# Editing a minibinder against a DUF7665 domain-containing protein

Target, a DUF7665 domain-containing protein: MMRDKEALDTHLCSGRFLAGAAKCRWRLVQVQWPLVYIEVGARDGRRFTLRFECTGYPEAAPSATLWDSGSQQQLPAALWPRGGRVSQVFNPGWKGGAALYLPCDRESIPGHSNWLTEHPWLIWNPSRGLLQYIEAVCEVLQSHELAYEVA

Starting binder: GSSGSSPFPTREQAEERKAILRRLIRRYLREHGRVPEDPEDIAELVRAEAKSKYPDAVYTVYDEVLAEVLAE

All structures and binding outcomes described here were computed, and none came from experiment.

## The binder's N-terminal loop and helix 3

Round 1 made P9T+D63W, and the predicted outcome for binding was a decline. Binder P9, in the N-terminal loop, had only grazed target H119, whereas D63 in helix 3 had formed salt bridges with target R16 and R128 and rested against W121. Tryptophan cannot supply that negative charge, a plausible cost, although the variant could not be placed reliably.

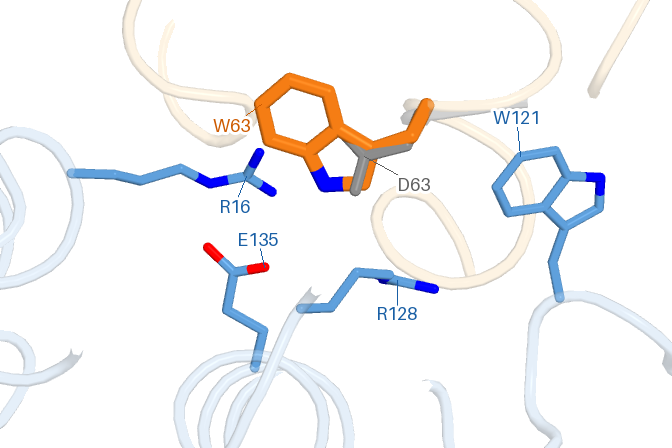
D63W overlaid on the parent's pose, with the old side chain gray, the new one orange, and target R16, W121, R128 and E135 blue. The close-ups each come from a single predicted structure, whose polar contacts are dashed; the discussion ignores those that don't recur across predictions.

With F8L+D63L in round 2, predicted affinity fell sharply. Binder F8 had nestled among target Y101, L102, P103, W115, H119 and L122. No dependable pose emerged, but leucine probably filled this largely hydrophobic pocket less well than an aromatic ring, while D63L removed the charge facing the target arginines.

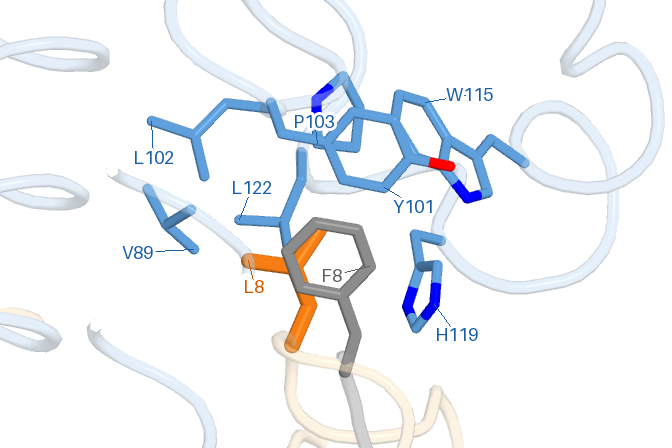
F8L among target V89, Y101, L102, P103, W115, H119 and L122.

For F8L+E40D in round 3, the computed call was worse. Binder E40, in helix 2, had lain against target R25 and formed a salt bridge with it. Aspartate keeps the charge but has less reach, which may have compounded the loss of the F8 ring. The new contacts were uncertain.

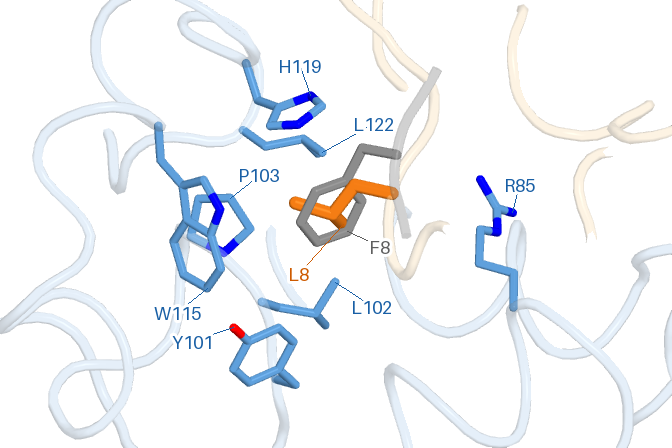
F8L with target R85, Y101, L102, P103, W115, H119 and L122.

Round 4 introduced E37D+D63L, and predicted binding declined. Binder loop residue E37 had merely brushed target R16, so losing the D63 salt bridges seemed the likelier cause. The edits were not tested separately, however, and the variant had no trustworthy pose.

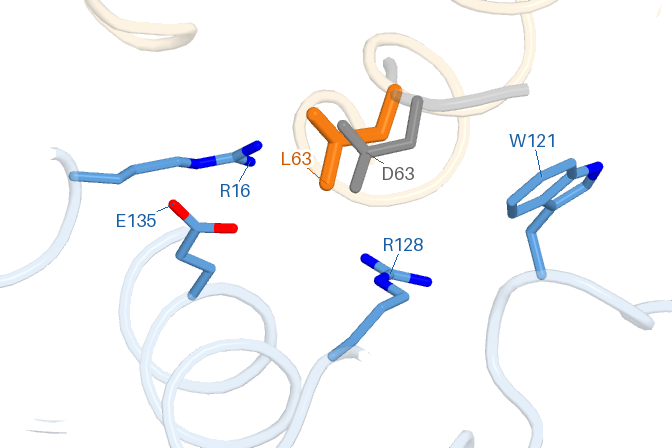
D63L overlaid on the parent's pose, near target R16, W121, R128 and E135.

## Side chains in and around binder helices 2 and 3

When E40A+Y59L was made in round 5, modelled affinity dropped. Binder Y59, in helix 3, had leaned on target E135 and E139. Leucine offers less surface and no hydroxyl, and alanine cannot pair with target R25 as E40 had. Either loss could have mattered, and the complex was too uncertain to distinguish them.

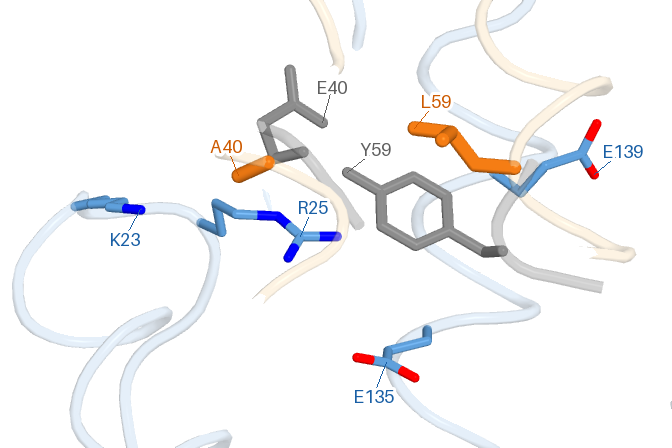
E40A+Y59L with target K23, R25, E135 and E139.

The prediction for D63W+E64L in round 6 was worse. Binder E64 had touched target W121 and hydrogen-bonded to it, next to the D63 salt bridges. Although the variant's placement was unresolved, hydrophobic bulk appeared to be a poor substitute for these polar interactions on helix 3.

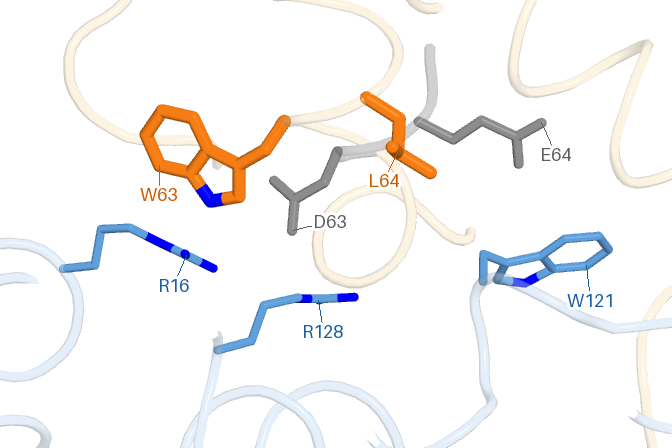
D63W+E64L beside target R16, W121 and R128.

Round 7 applied R47P+E64S, and the result was a decline in predicted binding. Binder R47 had made only marginal contact with target Q142, but it sat in helix 2, which proline could distort. Serine at 64 may also have been too short to reach target W121. No reliable pose was available to check either idea.

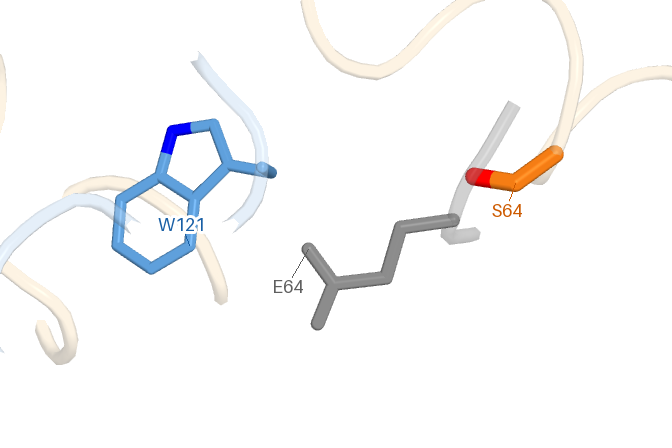
E64S beside target W121.

With D41E+R47L in round 8, expected affinity fell. Binder D41, in helix 2, had formed a salt bridge with target K23. The longer glutamate may have spoiled that geometry, or the loss of R47 may have affected the binder itself. With the variant's position uncertain, the cause remained open.

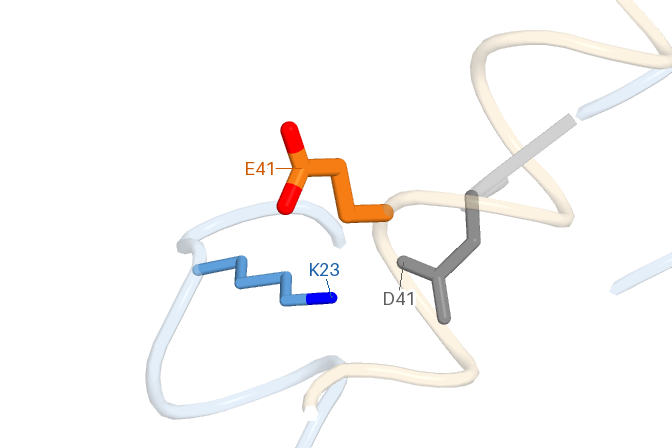
D41E overlaid on the parent's pose, beside target K23.

For D38T+D56A in round 9, the computed verdict was worse, leaving the starting design as the parent sequence. Binder loop residue D38 had paired with target K23 and R25, while D56 in helix 3 had paired with target R85 and touched E139. The variant found no convincing pose, plausibly because both edits removed acids that faced basic residues.

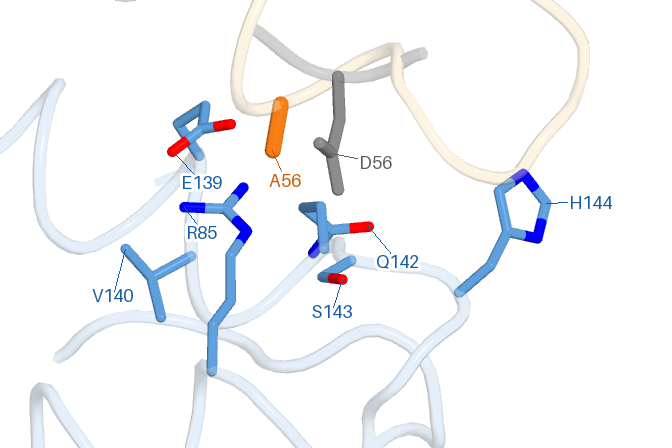
D56A overlaid on the parent's pose, near target R85, E139, V140 and H144.

## Binder helix 1, its preceding loop and helix 3

Round 10 made T10S+A67E, and the predicted outcome was an improvement, so this variant became the parent sequence. Neither binder position, 10 in the loop or 67 in helix 3, held a steady target contact before or after. Elsewhere, binder A14 came to rest on target W121 and binder Y59 gained a backbone hydrogen bond to target E139, while binder E64 lost its packing against W121. The benefit may have been indirect and could not be assigned to either edit.

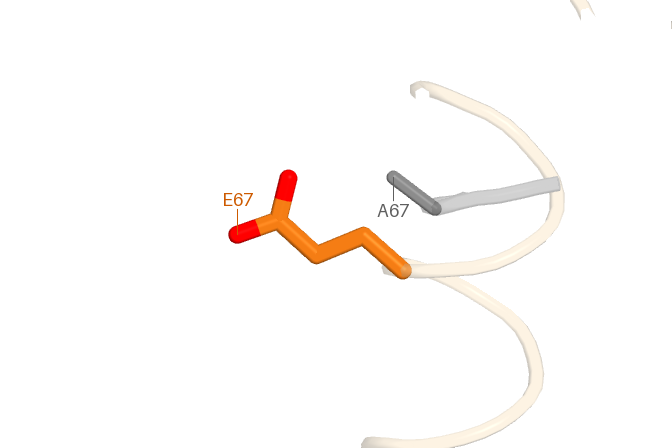
A67E, with no target residue near enough to be drawn.

When F8V+P9S was made in round 11, predicted affinity dropped steeply. In the new parent sequence, binder F8 still occupied its pocket and P9 made a backbone hydrogen bond to target H119. Valine probably left much of the pocket empty, and serine may have loosened a loop that proline had stiffened. The variant could not be positioned with confidence.

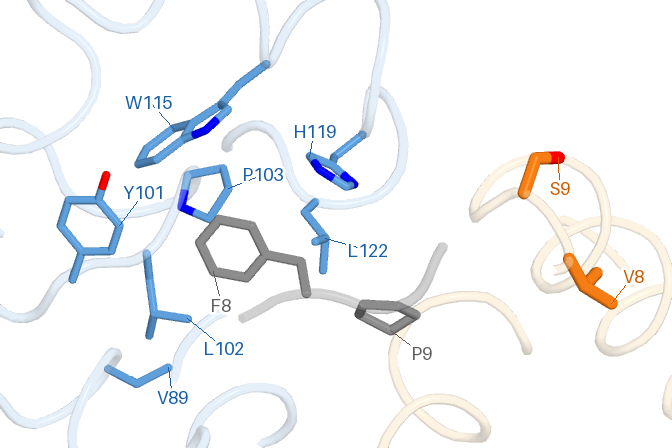
F8V+P9S overlaid on the parent's pose, among target Y101, L102, P103, W115, H119 and L122.

The computed call on F8S+Y59I in round 12 was far worse. Binder Y59 had by then lain against target R25, E135 and E139, with a hydrogen bond to R25 and a backbone one to E139. No credible pose remained, consistent with exchanging two well-engaged aromatic rings for a small polar side chain and a branched aliphatic one.

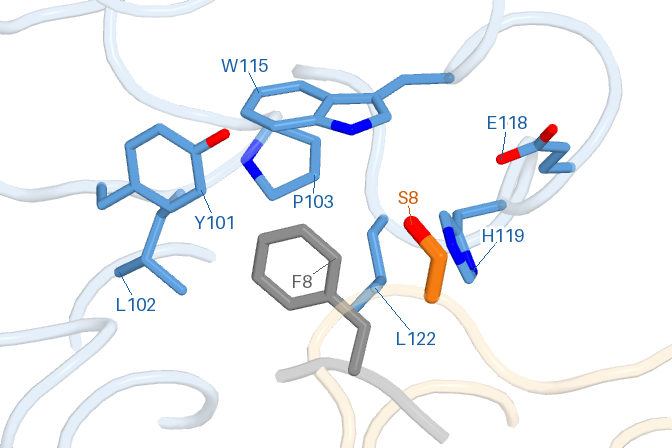
F8S overlaid on the parent's pose, among target Y101, L102, P103, W115, H119 and L122.

Round 13 introduced A14L+D63E, and modelled binding declined. Leucine at binder position 14, in helix 1, contacted target W121 as alanine had. Glutamate at 63 kept the salt bridge to target R16 but lost the one to R128, and new packing of binder D56 on target R85 did not compensate. Length as well as charge may therefore matter at 63, although A14L could have contributed.

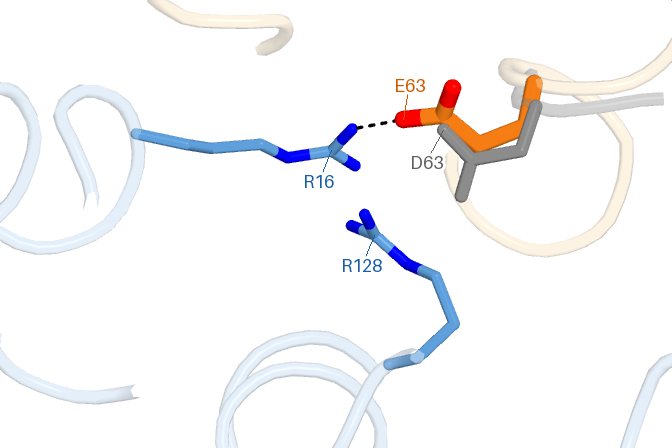
D63E with target R16 and R128.

## The start of binder helix 3 and the loops

With F8D+D56F in round 14, predicted affinity fell sharply. Binder D56 had touched target E139 in this parent sequence, without its original salt bridge. The variant's contacts were indeterminate. Burying an aspartate in the F8 pocket would be expected to cost heavily, but D56F may have added its own penalty.

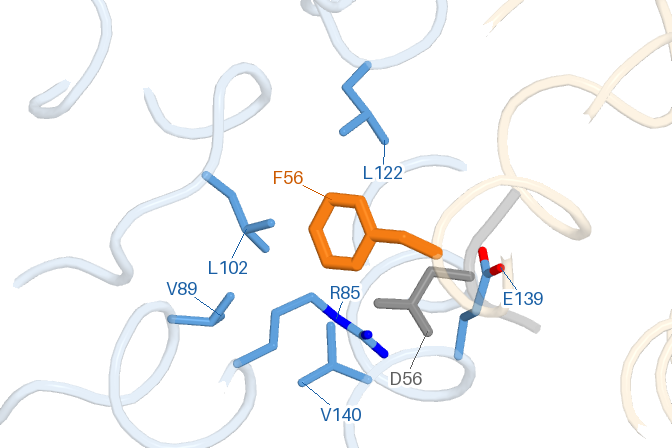
D56F with target R85, V89, L102, L122, E139 and V140.

For S6T+D56K in round 15, the prediction was far worse. Binder loop residue S6 had hydrogen-bonded to target H119, and threonine's extra methyl may have crowded that arrangement. Lysine at 56 could in principle pair with target E139, but it also brought positive charge toward target R85. Without a reliable pose, both explanations stayed tentative.

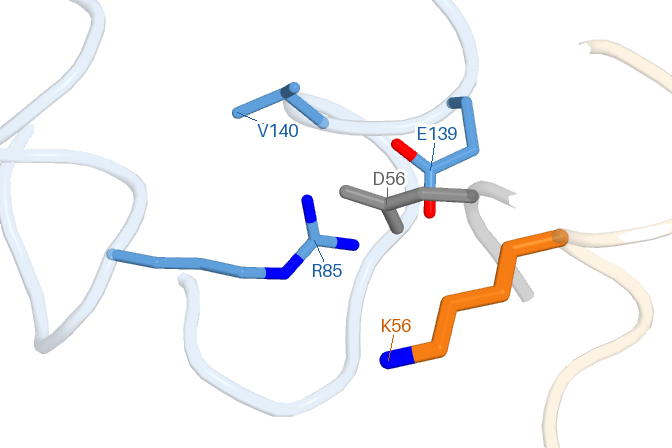
D56K near target R85, E139 and V140.

Round 16 applied Y54F+P55R, and the outcome was a large decline in predicted binding. Binder loop residue Y54 had rested on target R85, a contact that phenylalanine did not keep. Position 55, in helix 3, had no steady partner as either proline or arginine. Despite some new packing elsewhere, binder D41 lost its salt bridge to target K23, and binder V58 and Y59 lost backbone hydrogen bonds to target E139. The tyrosine hydroxyl or the proline may have helped to position the helix.

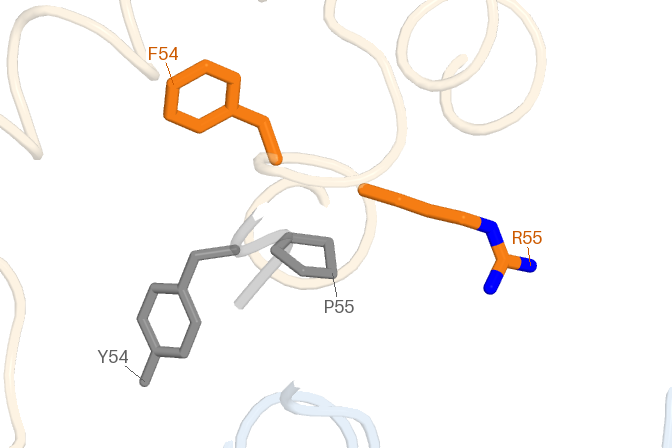
Y54F+P55R, with the parent binder overlaid on the new pose and no target residue near enough to be drawn.

## Binder helices 1 and 2

When R17I+I42V was made in round 17, predicted affinity climbed markedly, and both edits were carried into the parent sequence. Neither binder position, 17 in helix 1 or 42 in helix 2, steadily touched the target before or after. Binder P7 gained a backbone hydrogen bond to target R85, and binder P9 and E37 settled against target W121 and A19, respectively.

In exchange, binder P39 left target R16, binder V58 lost its backbone hydrogen bond to target E139, and binder Y59 lost its hydrogen bond to target R25. These shifts did not clearly explain so large a gain. Altered packing within the binder may have presented its loops more favorably.

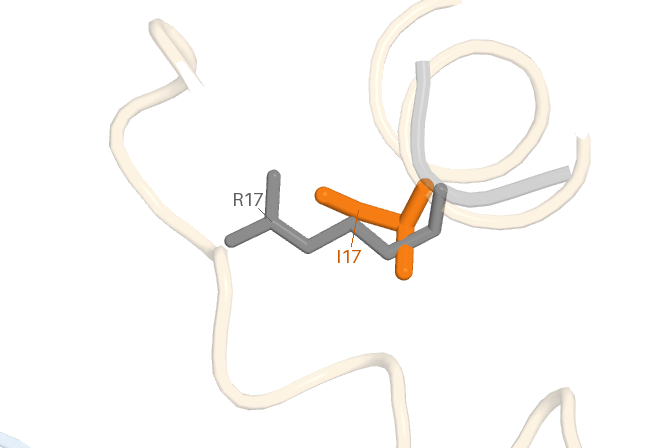
R17I, with no target residue close enough to appear.

## The surface around target E139

The computed verdict on D56F+D63E in round 18 was far worse. Binder F56 exchanged the aspartate's contact with target E139 for hydrophobic contacts with target L102, L122 and V140. Binder D63 had paired with target R16 and touched R128, whereas E63 held neither. The contacts just gained by binder P7, P9 and E37 also disappeared. These losses apparently outweighed both the new packing and gains such as a salt bridge from binder E44 to target R43.

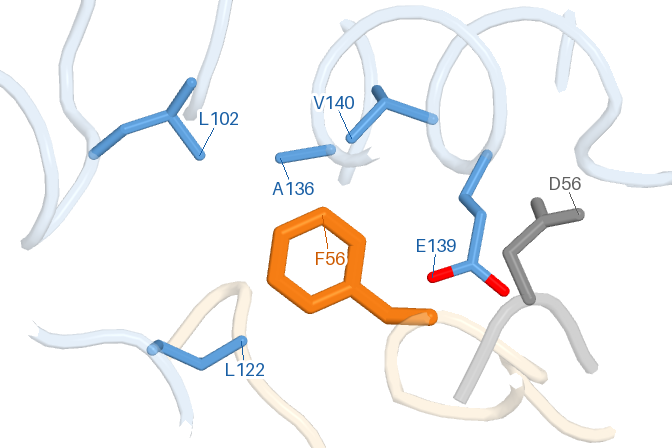
D56F near target L102, L122, A136, E139 and V140, with the parent binder overlaid on the new pose.

Round 19 made S6E+D56F, and predicted binding declined steeply. Binder E6 traded the serine's hydrogen bond to target H119 for a hydrogen bond and packing with W115, but sat close to the like charge of target E118. Binder F56 lay against target V89, E139 and V140. Meanwhile, binder P7 lost its backbone bond to target R85, and binder E37 lost target A19 and K23. Charge repulsion, displacement by the bulky ring, or both could account for the result.

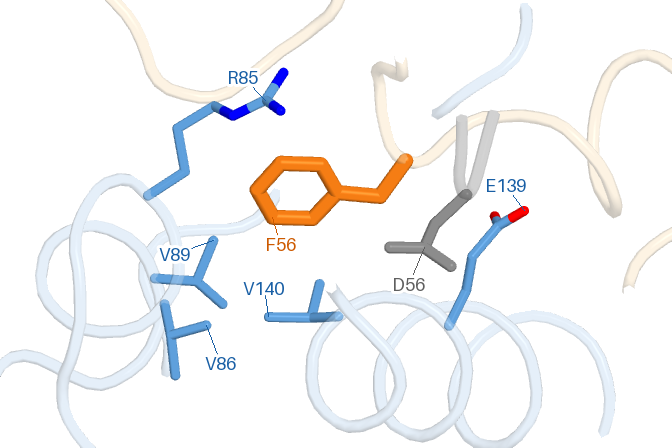
D56F near target R85, V86, V89, E139 and V140, with the parent binder overlaid on the new pose.

## The whole interface

The best design was the round 17 variant, which carried T10S+R17I+I42V+A67E and was predicted to bind far better than the start, with a confidently modelled interface.

Final binder: GSSGSSPFPSREQAEEIKAILRRLIRRYLREHGRVPEDPEDVAELVRAEAKSKYPDAVYTVYDEVLEEVLAE

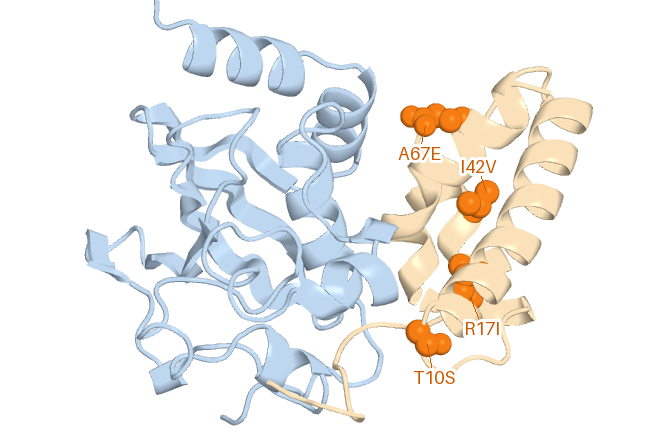
The final complex, with the target pale blue, the binder pale orange and the side chains that differ from the start shown as orange spheres.

The predictions favored an aromatic anchor at binder position 8, seated among target Y101, L102, P103, W115, H119 and L122. Around it, binder S6 and P9 hydrogen-bonded to target H119, while binder P7 and Y54 met target R85. Target W121 was covered by the compact nonpolar binder residues P9, A14 and V61.

They also favored acids opposite the target's basic surface. Binder E37, D38, E40 and D41 engaged the patch formed by target K23 and R25, and binder D63 paired with target R16. In the final model, binder E67 reached target R128, a salt bridge absent when that edit was first made. Around target E139, the preferred binder residues were a small acid at 56, tyrosine at 59 and a hydrogen-bonding threonine at 60.

Because every edit came paired with another, these preferences remained inferences. The predictions disfavored variants that shrank F8, neutralized or resized the interface acids, put a bulky or positive residue at 56, replaced Y59 or the Y54 and P55 pair, or brought an acid near target E118. They favored keeping the contacting side chains and adjusting positions that had no steady contact with the target.